Interviewer: How does an antibody grip a surface where charged and amide side chains surround a few greasy ones? That is the problem posed by this site on the plasmid maintenance system killer protein from Pasteurellaceae.

The target: MIMHFACPDTKRFFNGERFVRFISCERLAIRKLQQLNAATSLEFLTKLPNNKLETTLYNHVSYYNLKINEQWSLLFLWDHNSPTDVKLVDMKEV

The starting antibody Fv: VH: EVQLVQSGAEVKKPGSSVKVSCKASGGTFSDSAISWVRQAPGQGLEWMGGINLFIEIINYAQKFQGRVTITADESTSTAYMELSSLRSEDTAVYYCARRIVDYFGRPDAQTSWGQGTLVTVSS VL: NFMLTQPHSVSESPGKTVTISCTRSSGSISSSDVYWYQQRPGSAPTTVIYRNNKRPSGVPDRFSGSIDSSSNSASLTISGLKTEDEADYYCQSADPNNLISVFGGGTKLTVL

Computed backbone of the complex, before any changes:
């Protein structure tokens, strides 16, 4: 279960609010967020179809990176069997 | 209109396997959360496992872990449950149950039930 | 994991009101949605309440559902009891991920 989000917009999006800036990735981002919320281990995520778990340097911190498409990624940290600091990020702005 | 039609009754010997089908109509099949539930004679409802086709996750009740396999075929809109290493206490009516999920992958509708499939395990 | 506890049986006279309880053993009853099913002998279950308090089309408004966080329980209330309401009733709760589901043990309703 996701413990907390790094971004208010990502939290509101996860809870059902639609955002114009997320429209291009909306359906796949929702799927990945729900998979992340269901995860009890990082291994769980790597066993799901079409998931590649990578790392990305973001603001001098090494985040796990779950790619949505060529533009968007889901970045998060992992603490005590839970995703933390979860954010939906436009990788063109990184 | 959501409808679930299950395969017919089966008689099985101990140690064998059974595979029950559940054909869904109505709504988009890939927007389904499908559960398998059994009911032994004179007993209550017992959840065996489920598949969420939108988020692509499968989970099994601990009691059935290792004996039950749940699959789905999107081309035929059909879910399957296979139970192996059958014993006499596996004699039950097996139900599939479906909820259609909303845009965010959450069940937002009533549960629709299949008609049930009687599986009898006897020597 | 958690259990849902229902009374084994309840009875009441036609025209009266009955309430069937469904108590959750651990974690909050409010962390998931509660469903109620009616099952008549020889038939598949049918939904009478979904998402705590909603009625499917065709279910009479004398059926109602509620949640009580202080007792960590859900309730099915049937008012104006009819002999046709005589059936087994099951509550169901799922965790927030909708992958793990728990049924109550069931309640036999007799209308005398």
């Amino acid at each position: 279960m996701i413990m907390h989000f790094a971004c208010p917009d990502t939290k509101r999006f996860f809870n059902g609010e639609r955002f114009v800036r997320f429209i291009s990735c909306e359906r796949l981002a929702i799927r990945k967020l729900q998979q992340l919320n269901a995860a009890t281990s990082l291994e769980f995520l790597t066993k799901l179809p079409n998931n590649k778990l990578e790392t990305t340097l973001y603001n001098h911190v090494s985040y796990y990176n779950l790619k949505i498409n060529e533009q968007w990624s889901l970045l998060f940290l992992w603490d005590h069997n839970s995703p933390t600091d979860v954010k939906l990020v436009d990788m063109k702005e990184v | 209109e959501v409808q679930l039609v299950q395969s017919g009754a089966e008689v099985k010997k101990p140690g064998s396997s059974v595979k029950v089908s559940c054909k869904a109509s109505g709504g988009t099949f890939s927007d389904s959360a499908i559960s398998w539930v059994r009911q032994a004679p004179g007993q209550g409802l017992e959840w065996m496992g489920g598949i969420n086709l939108f988020i692509e996750i499968i989970n099994y009740a601990q009691k059935f872990q290792g004996r039950v396999t749940i699959t789905a075929d999107e081309s035929t809109s059909t879910a399957y449950m296979e139970l192996s290493s059958l014993r006499s206490e596996d004699t039950a009516v097996y139900y599939c149950a479906r909820r259609i999920v909303d845009y965010f992958g959450r069940p937002d509708a009533q549960t629709s039930w299949g008609q049930g499939t009687l599986v009898t395990v006897s020597s | 994991n958690f259990m849902l506890t229902q009374p084994h049986s309840v009875s009441e006279s036609p025209g009266k009101t009955v309430t069937i309880s469904c108590t959750r053993s651990s974690g909050s009853i409010s962390s998931s949605d509660v469903y109620w099913y009616q099952q008549r002998p020889g038939s598949a279950p049918t939904t009478v309440i979904y998402r705590n308090n909603k009625r499917p089309s065709g279910v009479p408004d004398r059926f109602s559902g509620s949640i009580d966080s202080s007792s960590n329980s859900a309730s099915l209330t049937i008012s104006g009891l009819k002999t046709e309401d005589e059936a087994d009733y099951y509550c169901q709760s799922a965790d927030p991920n909708n992958l793990i589901s728990v049924f109550g043990g069931g309640t036999k309703l007799t209308v005398l």

Designer: Every structure and binding outcome here is a model's prediction, with no assay behind it. H: and L: mark the antibody's heavy and light chains, target residues carry no prefix, and numbering is sequential along each chain.

Interviewer: What does asparagine in place of L:Ser32 do? That CDR-L1 serine has no lasting contact with the target.

Designer: It is predicted to be tolerated, without benefit. Asparagine doesn't engage the target either. The starting design remains the parent, meaning the best so far, on which mutations are made.

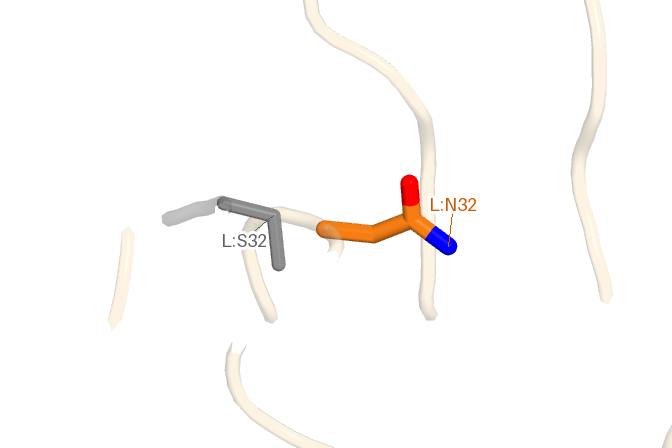
Asparagine in place of L:Ser32, with the old side chain gray and the new one orange; target residues, blue in these close-ups, are too distant to appear. Dashes in these pictures mark polar contacts in a single prediction; the text goes by what most predictions agree on, which may be fewer bonds.

Interviewer: And threonine in place of H:Ile58, a CDR-H2 residue also off the target?

Designer: The modelled interaction is essentially unchanged, and the parent stays. Threonine finds no partner there.

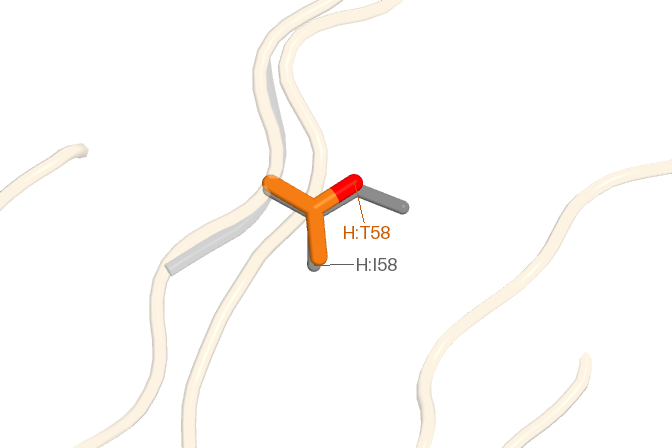
Threonine in place of H:Ile58, with no target residue nearby.

Interviewer: What about arginine in place of H:Gly105, which has no steady contact from its spot in CDR-H3?

Designer: That is computed to be highly favorable, and it becomes the parent. Oddly, the arginine lies near the target's Arg18, a like charge. Elsewhere, H:Ile55 moves its packing from Gln34 to Arg31 and Gln35, while H:Tyr103 leaves Glu26 and gains Gln34. Replacing a flexible glycine may settle the loop differently, but the arginine's own contacts don't explain the gain.

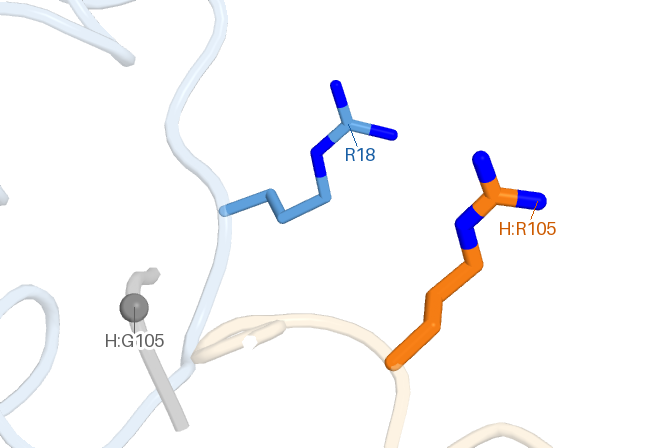
Arginine in place of H:Gly105 near target Arg18, with the old binder laid onto the new pose.

Interviewer: Take leucine in place of H:Ile55, valine in place of H:Tyr103 and histidine in place of H:Arg105. The isoleucine rests against Arg31 and Gln35, the tyrosine against Ile30 and Gln34, and the arginine is near Arg18.

Designer: The modelled interaction gets much weaker. Leucine meets Gln34 and Gln35, valine reaches Asn15, Gly16 and Ile30, and histidine holds nothing. Plenty of contact survives, so the cause is unclear, and no single mutation can be blamed.

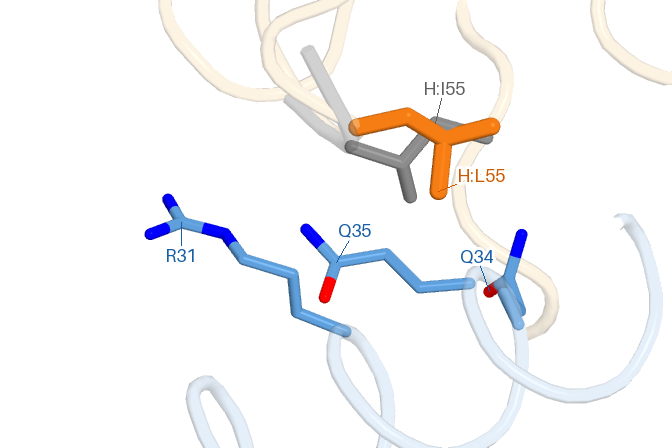
Leucine in place of H:Ile55, with target Arg31, Gln34 and Gln35.

Interviewer: In the parent, H:Asp31 of CDR-H1 forms a salt bridge with Arg27, H:Tyr103 covers Ile30 and Gln34, and H:Phe104 nestles among Phe13, Gly16, Arg18, Glu26 and Ile30. What if leucine, serine and tryptophan, respectively, take their places?

Designer: Together they are predicted to be severely damaging. No reliable bound arrangement emerges, so new contacts can't be described. Losing a charge pair while resizing neighboring aromatics plausibly removes too much support.

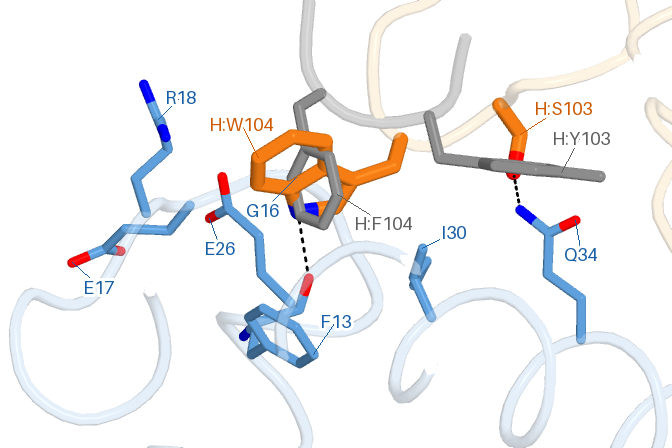
Tryptophan in place of H:Phe104 and serine in place of H:Tyr103, with target residues including Phe13, Ile30 and Gln34.

Interviewer: Suppose the only mutation is isoleucine in place of H:Phe104, in that same niche.

Designer: This is expected to reduce affinity sharply. Isoleucine keeps Arg18, Glu26 and Ile30 but misses Phe13 and Gly16, and H:Tyr103 comes off Ile30. Being hydrophobic seems insufficient; the ring's shape and reach probably matter.

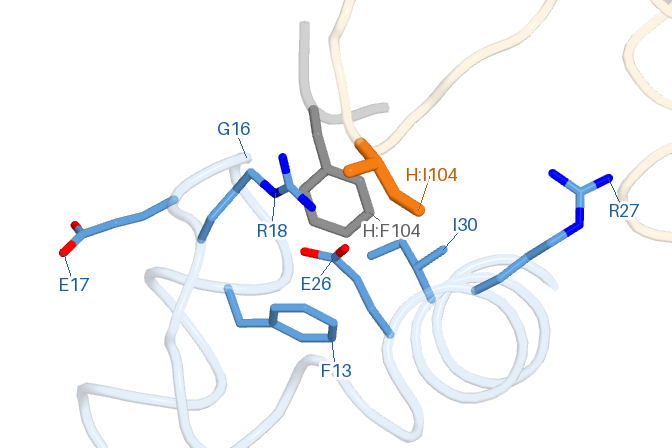
Isoleucine in place of H:Phe104, with target residues including Phe13, Gly16, Arg18, Glu26 and Ile30.

Interviewer: How about tyrosine in place of that H:Phe104, with alanine in place of H:Val101 and threonine in place of L:Asp95? Neither the valine nor the CDR-L3 aspartate holds the target.

Designer: The combination is computed to be unfavorable. The antibody shifts, and tyrosine lies against Phe14 and Gln34, hydrogen bonding to Asn37 and, backbone to backbone, Gly16. Alanine grazes Gln34 and threonine stays clear. The new bonds apparently don't repay the packing lost at H:103 and H:104, though the mutations' effects can't be separated.

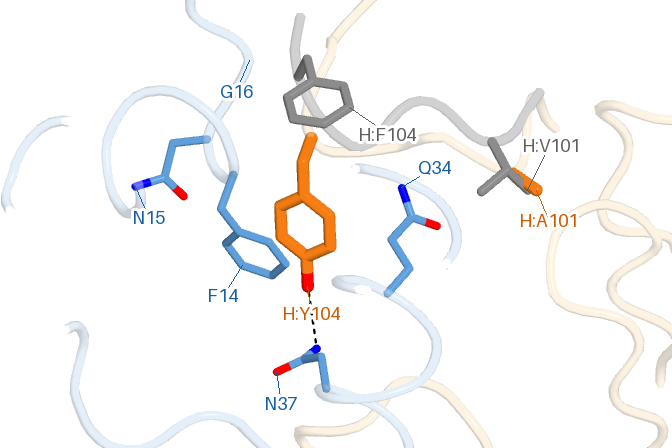
Tyrosine in place of H:Phe104 and alanine in place of H:Val101 near target Phe14, Gly16, Gln34 and Asn37, with the old binder laid onto the new pose.

Interviewer: H:Phe54 in CDR-H2 lies across Arg27, Ile30 and Arg31. Consider tryptophan in its place, plus tyrosine in place of the salt-bridging H:Asp31 and threonine in place of H:Phe104 in its niche.

Designer: A large loss of affinity is expected, and the antibody can't be placed with confidence. Both H:Asp31 and H:Phe54 normally meet Arg27, so disturbing them along with the niche may undermine adjoining footholds.

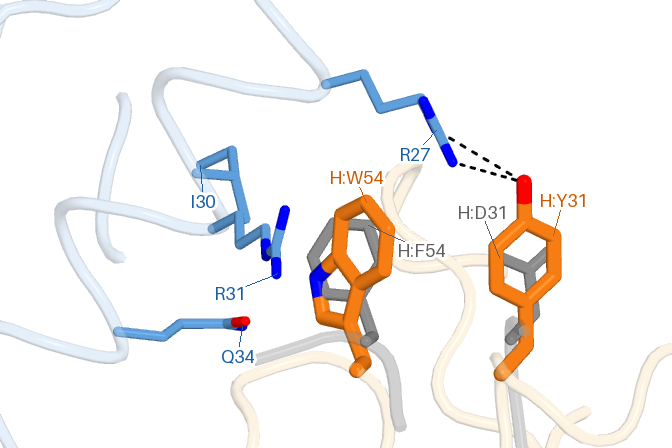
Tryptophan in place of H:Phe54 and tyrosine in place of H:Asp31, with target Arg27, Ile30, Arg31 and Gln34.

Interviewer: What follows from glycine in place of H:Pro107, threonine in place of H:Ala109 and serine in place of L:Ala94? These CDR-H3 and CDR-L3 residues have no steady target partners.

Designer: The modelled interaction gets stronger, and this design becomes the parent. None of the new residues engages the target, and H:Ile55 loses its packing against Arg31, so contacts offer no explanation. An effect on loop conformation is possible, but credit belongs to the set.

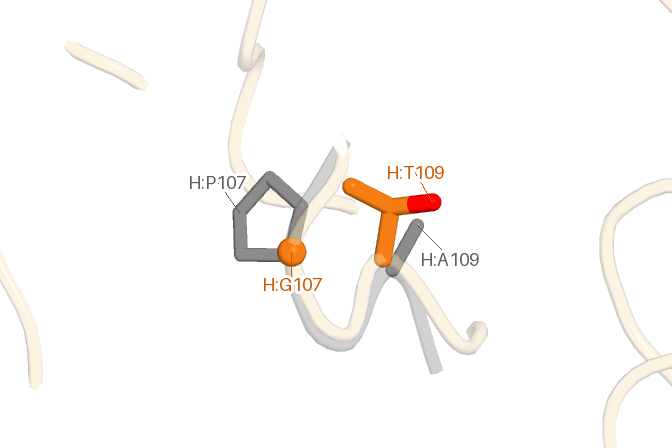
Glycine in place of H:Pro107 and threonine in place of H:Ala109, with no target residue nearby.

Interviewer: On that parent, what of threonine in place of H:Ile58, proline in place of H:Thr109 and tyrosine in place of L:Ser32, all out of contact?

Designer: They are computed to be neutral and aren't kept. All remain off the target, although H:Ile55 regains Arg31.

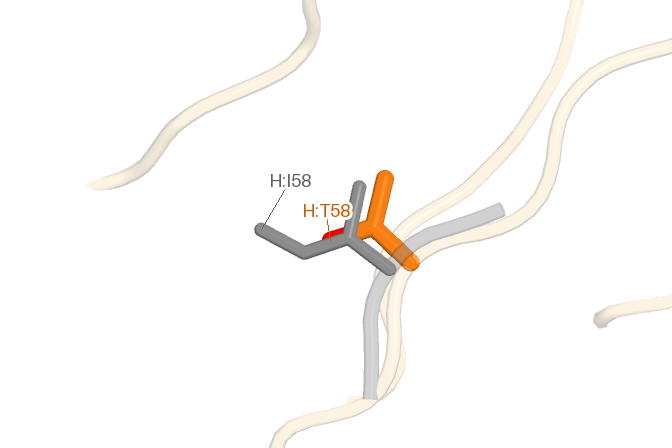
Threonine in place of H:Ile58, with no target residue in range.

Interviewer: And phenylalanine in place of L:Pro96, another CDR-L3 residue without a target partner?

Designer: Predicted affinity holds about level, so the parent stands. The added ring finds no target surface to settle against.

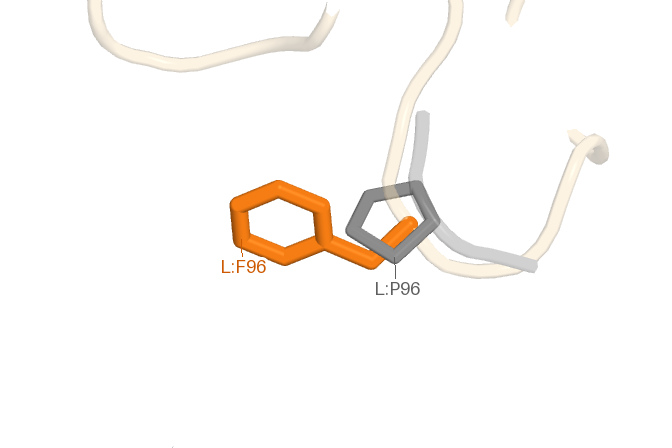
Phenylalanine in place of L:Pro96, with no target residue close enough to show.

Interviewer: H:Ile55 now hydrogen bonds to Gln35 through its backbone. What happens with glutamine in its place?

Designer: That is predicted to be very damaging. Yet glutamine keeps the backbone bond and adds both packing and a hydrogen bond with Gln34. Perhaps stripping water from its amide costs more than the bond returns, or isoleucine's branching supports the loop's shape.

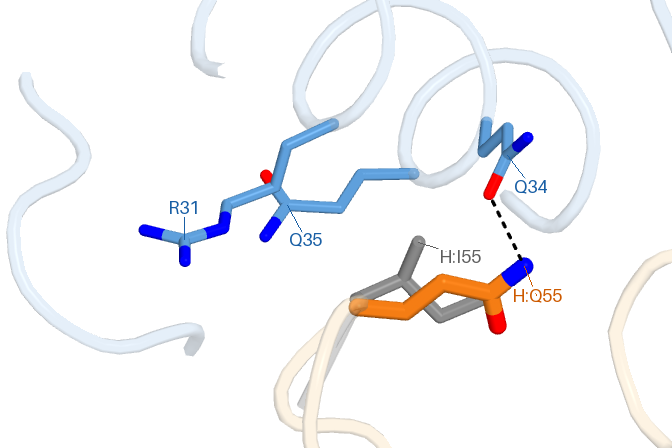
Glutamine in place of H:Ile55, with target Arg31, Gln34 and Gln35.

Interviewer: Consider leucine in place of H:Glu56, tryptophan in place of H:Phe104 and histidine in place of L:Asn97. The glutamate leans on Pro49, the phenylalanine fills its niche, and the asparagine hydrogen bonds to Gln34.

Designer: This design is computed to be strongly unfavorable. Leucine and tryptophan keep their predecessors' partners, while histidine touches Gln34 without the hydrogen bond. That lost bond, a crowded niche or less negative charge near an arginine-rich surface could each contribute.

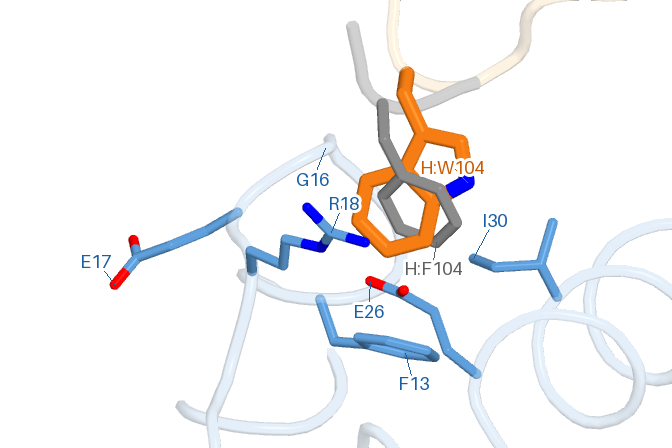
Tryptophan in place of H:Phe104, with target residues including Phe13, Gly16, Arg18, Glu26 and Ile30.

Interviewer: What about asparagine in place of both H:Ile57 and H:Phe104, with lysine in place of H:Arg106? The isoleucine meets Gln35, Phe44 and Leu48, the phenylalanine has its usual neighbors, and the arginine has no steady partner.

Designer: The modelled interaction gets weaker. The antibody repositions: H:Asn57 retains Phe44 and Leu48, H:Asn104 only brushes Asn15 and Gly16, and lysine stays free. L:Asn97 picks up Asn37 and Ala38, which seemingly can't offset the lost hydrophobic packing.

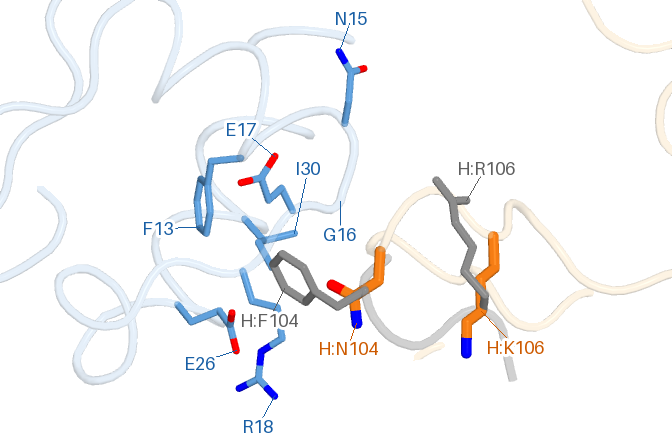
Asparagine in place of H:Phe104 and lysine in place of H:Arg106, with target residues including Phe13, Asn15, Gly16 and Ile30.

Interviewer: And tyrosine in place of H:Phe104 by itself, adding just a hydroxyl to the ring in that niche?

Designer: It is expected to reduce affinity. Tyrosine keeps Gly16 and Ile30 but loses Phe13, Arg18 and Glu26, suggesting that the hydroxyl stops the ring from seating as before.

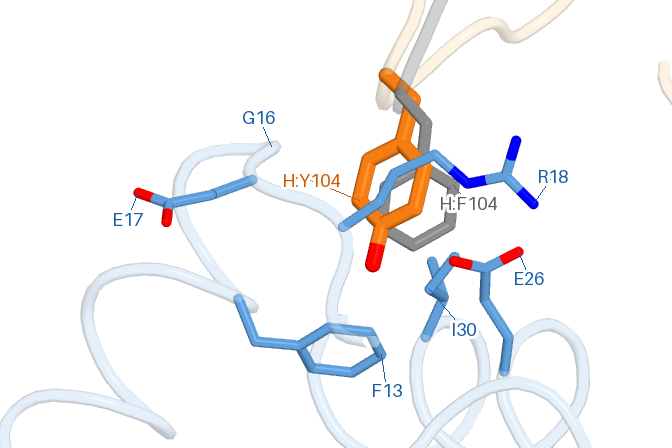
Tyrosine in place of H:Phe104, with target residues including Phe13, Gly16, Arg18, Glu26 and Ile30.

Interviewer: How does threonine in place of H:Ile58, still out of contact, fare alone on this parent?

Designer: Again it is predicted to be tolerated, with no advantage, and isn't kept. Threonine stays off the target, and H:Ile55 recovers Arg31, a contact that appears to matter little.

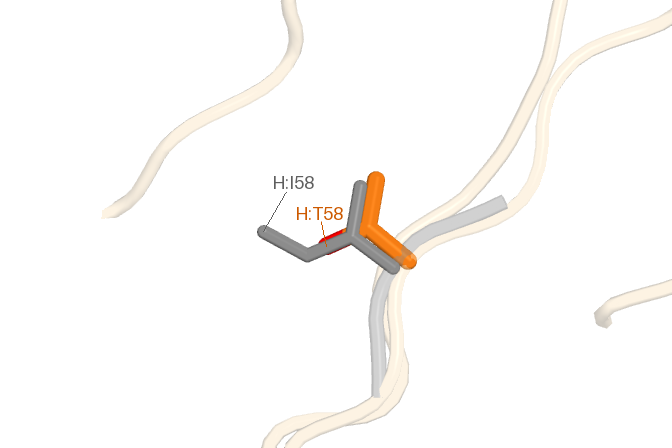
Threonine in place of H:Ile58, with no target residue near enough to draw.

Interviewer: Which design comes out best overall?

Designer: The one carrying H:Arg105, H:Gly107, H:Thr109 and L:Ser94. Its modelled interaction is far stronger than the starting design's, and its interface is predicted with confidence.

Its sequence: VH: EVQLVQSGAEVKKPGSSVKVSCKASGGTFSDSAISWVRQAPGQGLEWMGGINLFIEIINYAQKFQGRVTITADESTSTAYMELSSLRSEDTAVYYCARRIVDYFRRGDTQTSWGQGTLVTVSS VL: NFMLTQPHSVSESPGKTVTISCTRSSGSISSSDVYWYQQRPGSAPTTVIYRNNKRPSGVPDRFSGSIDSSSNSASLTISGLKTEDEADYYCQSSDPNNLISVFGGGTKLTVL

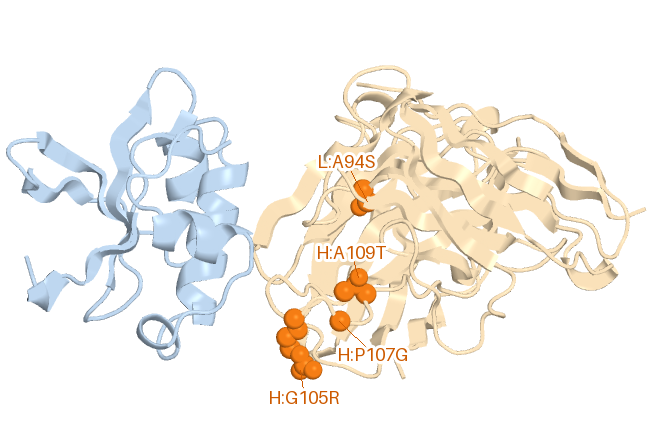
The whole final complex, with the target pale blue, the binder pale orange and side chains that differ from the start as orange spheres.

Interviewer: So what does this target want from a binder?

Designer: The predictions favor aromatic packing around Ile30, from H:Phe54, H:Tyr103 and H:Phe104. The evidence is clearest for phenylalanine at H:104, where isoleucine and tyrosine each fall short alone. At H:55, beside Gln35, they favor nonpolar isoleucine over glutamine.

Around that center, the best model has an acid at H:31 for Arg27, glutamate at H:56 against Pro49, a hydrophobic H:57 against Phe44 and Leu48, and an amide at L:97 for Gln34. These positions, like H:54 and H:103, change only in combinations, so their individual needs are less certain.

The predicted gains come from loop positions that do no packing against the target themselves, mostly in CDR-H3. The predictions thus favor varying the residues that support the contact side chains, and argue against resizing H:Phe104 or trading a nonpolar interface residue for a polar one merely to add a hydrogen bond.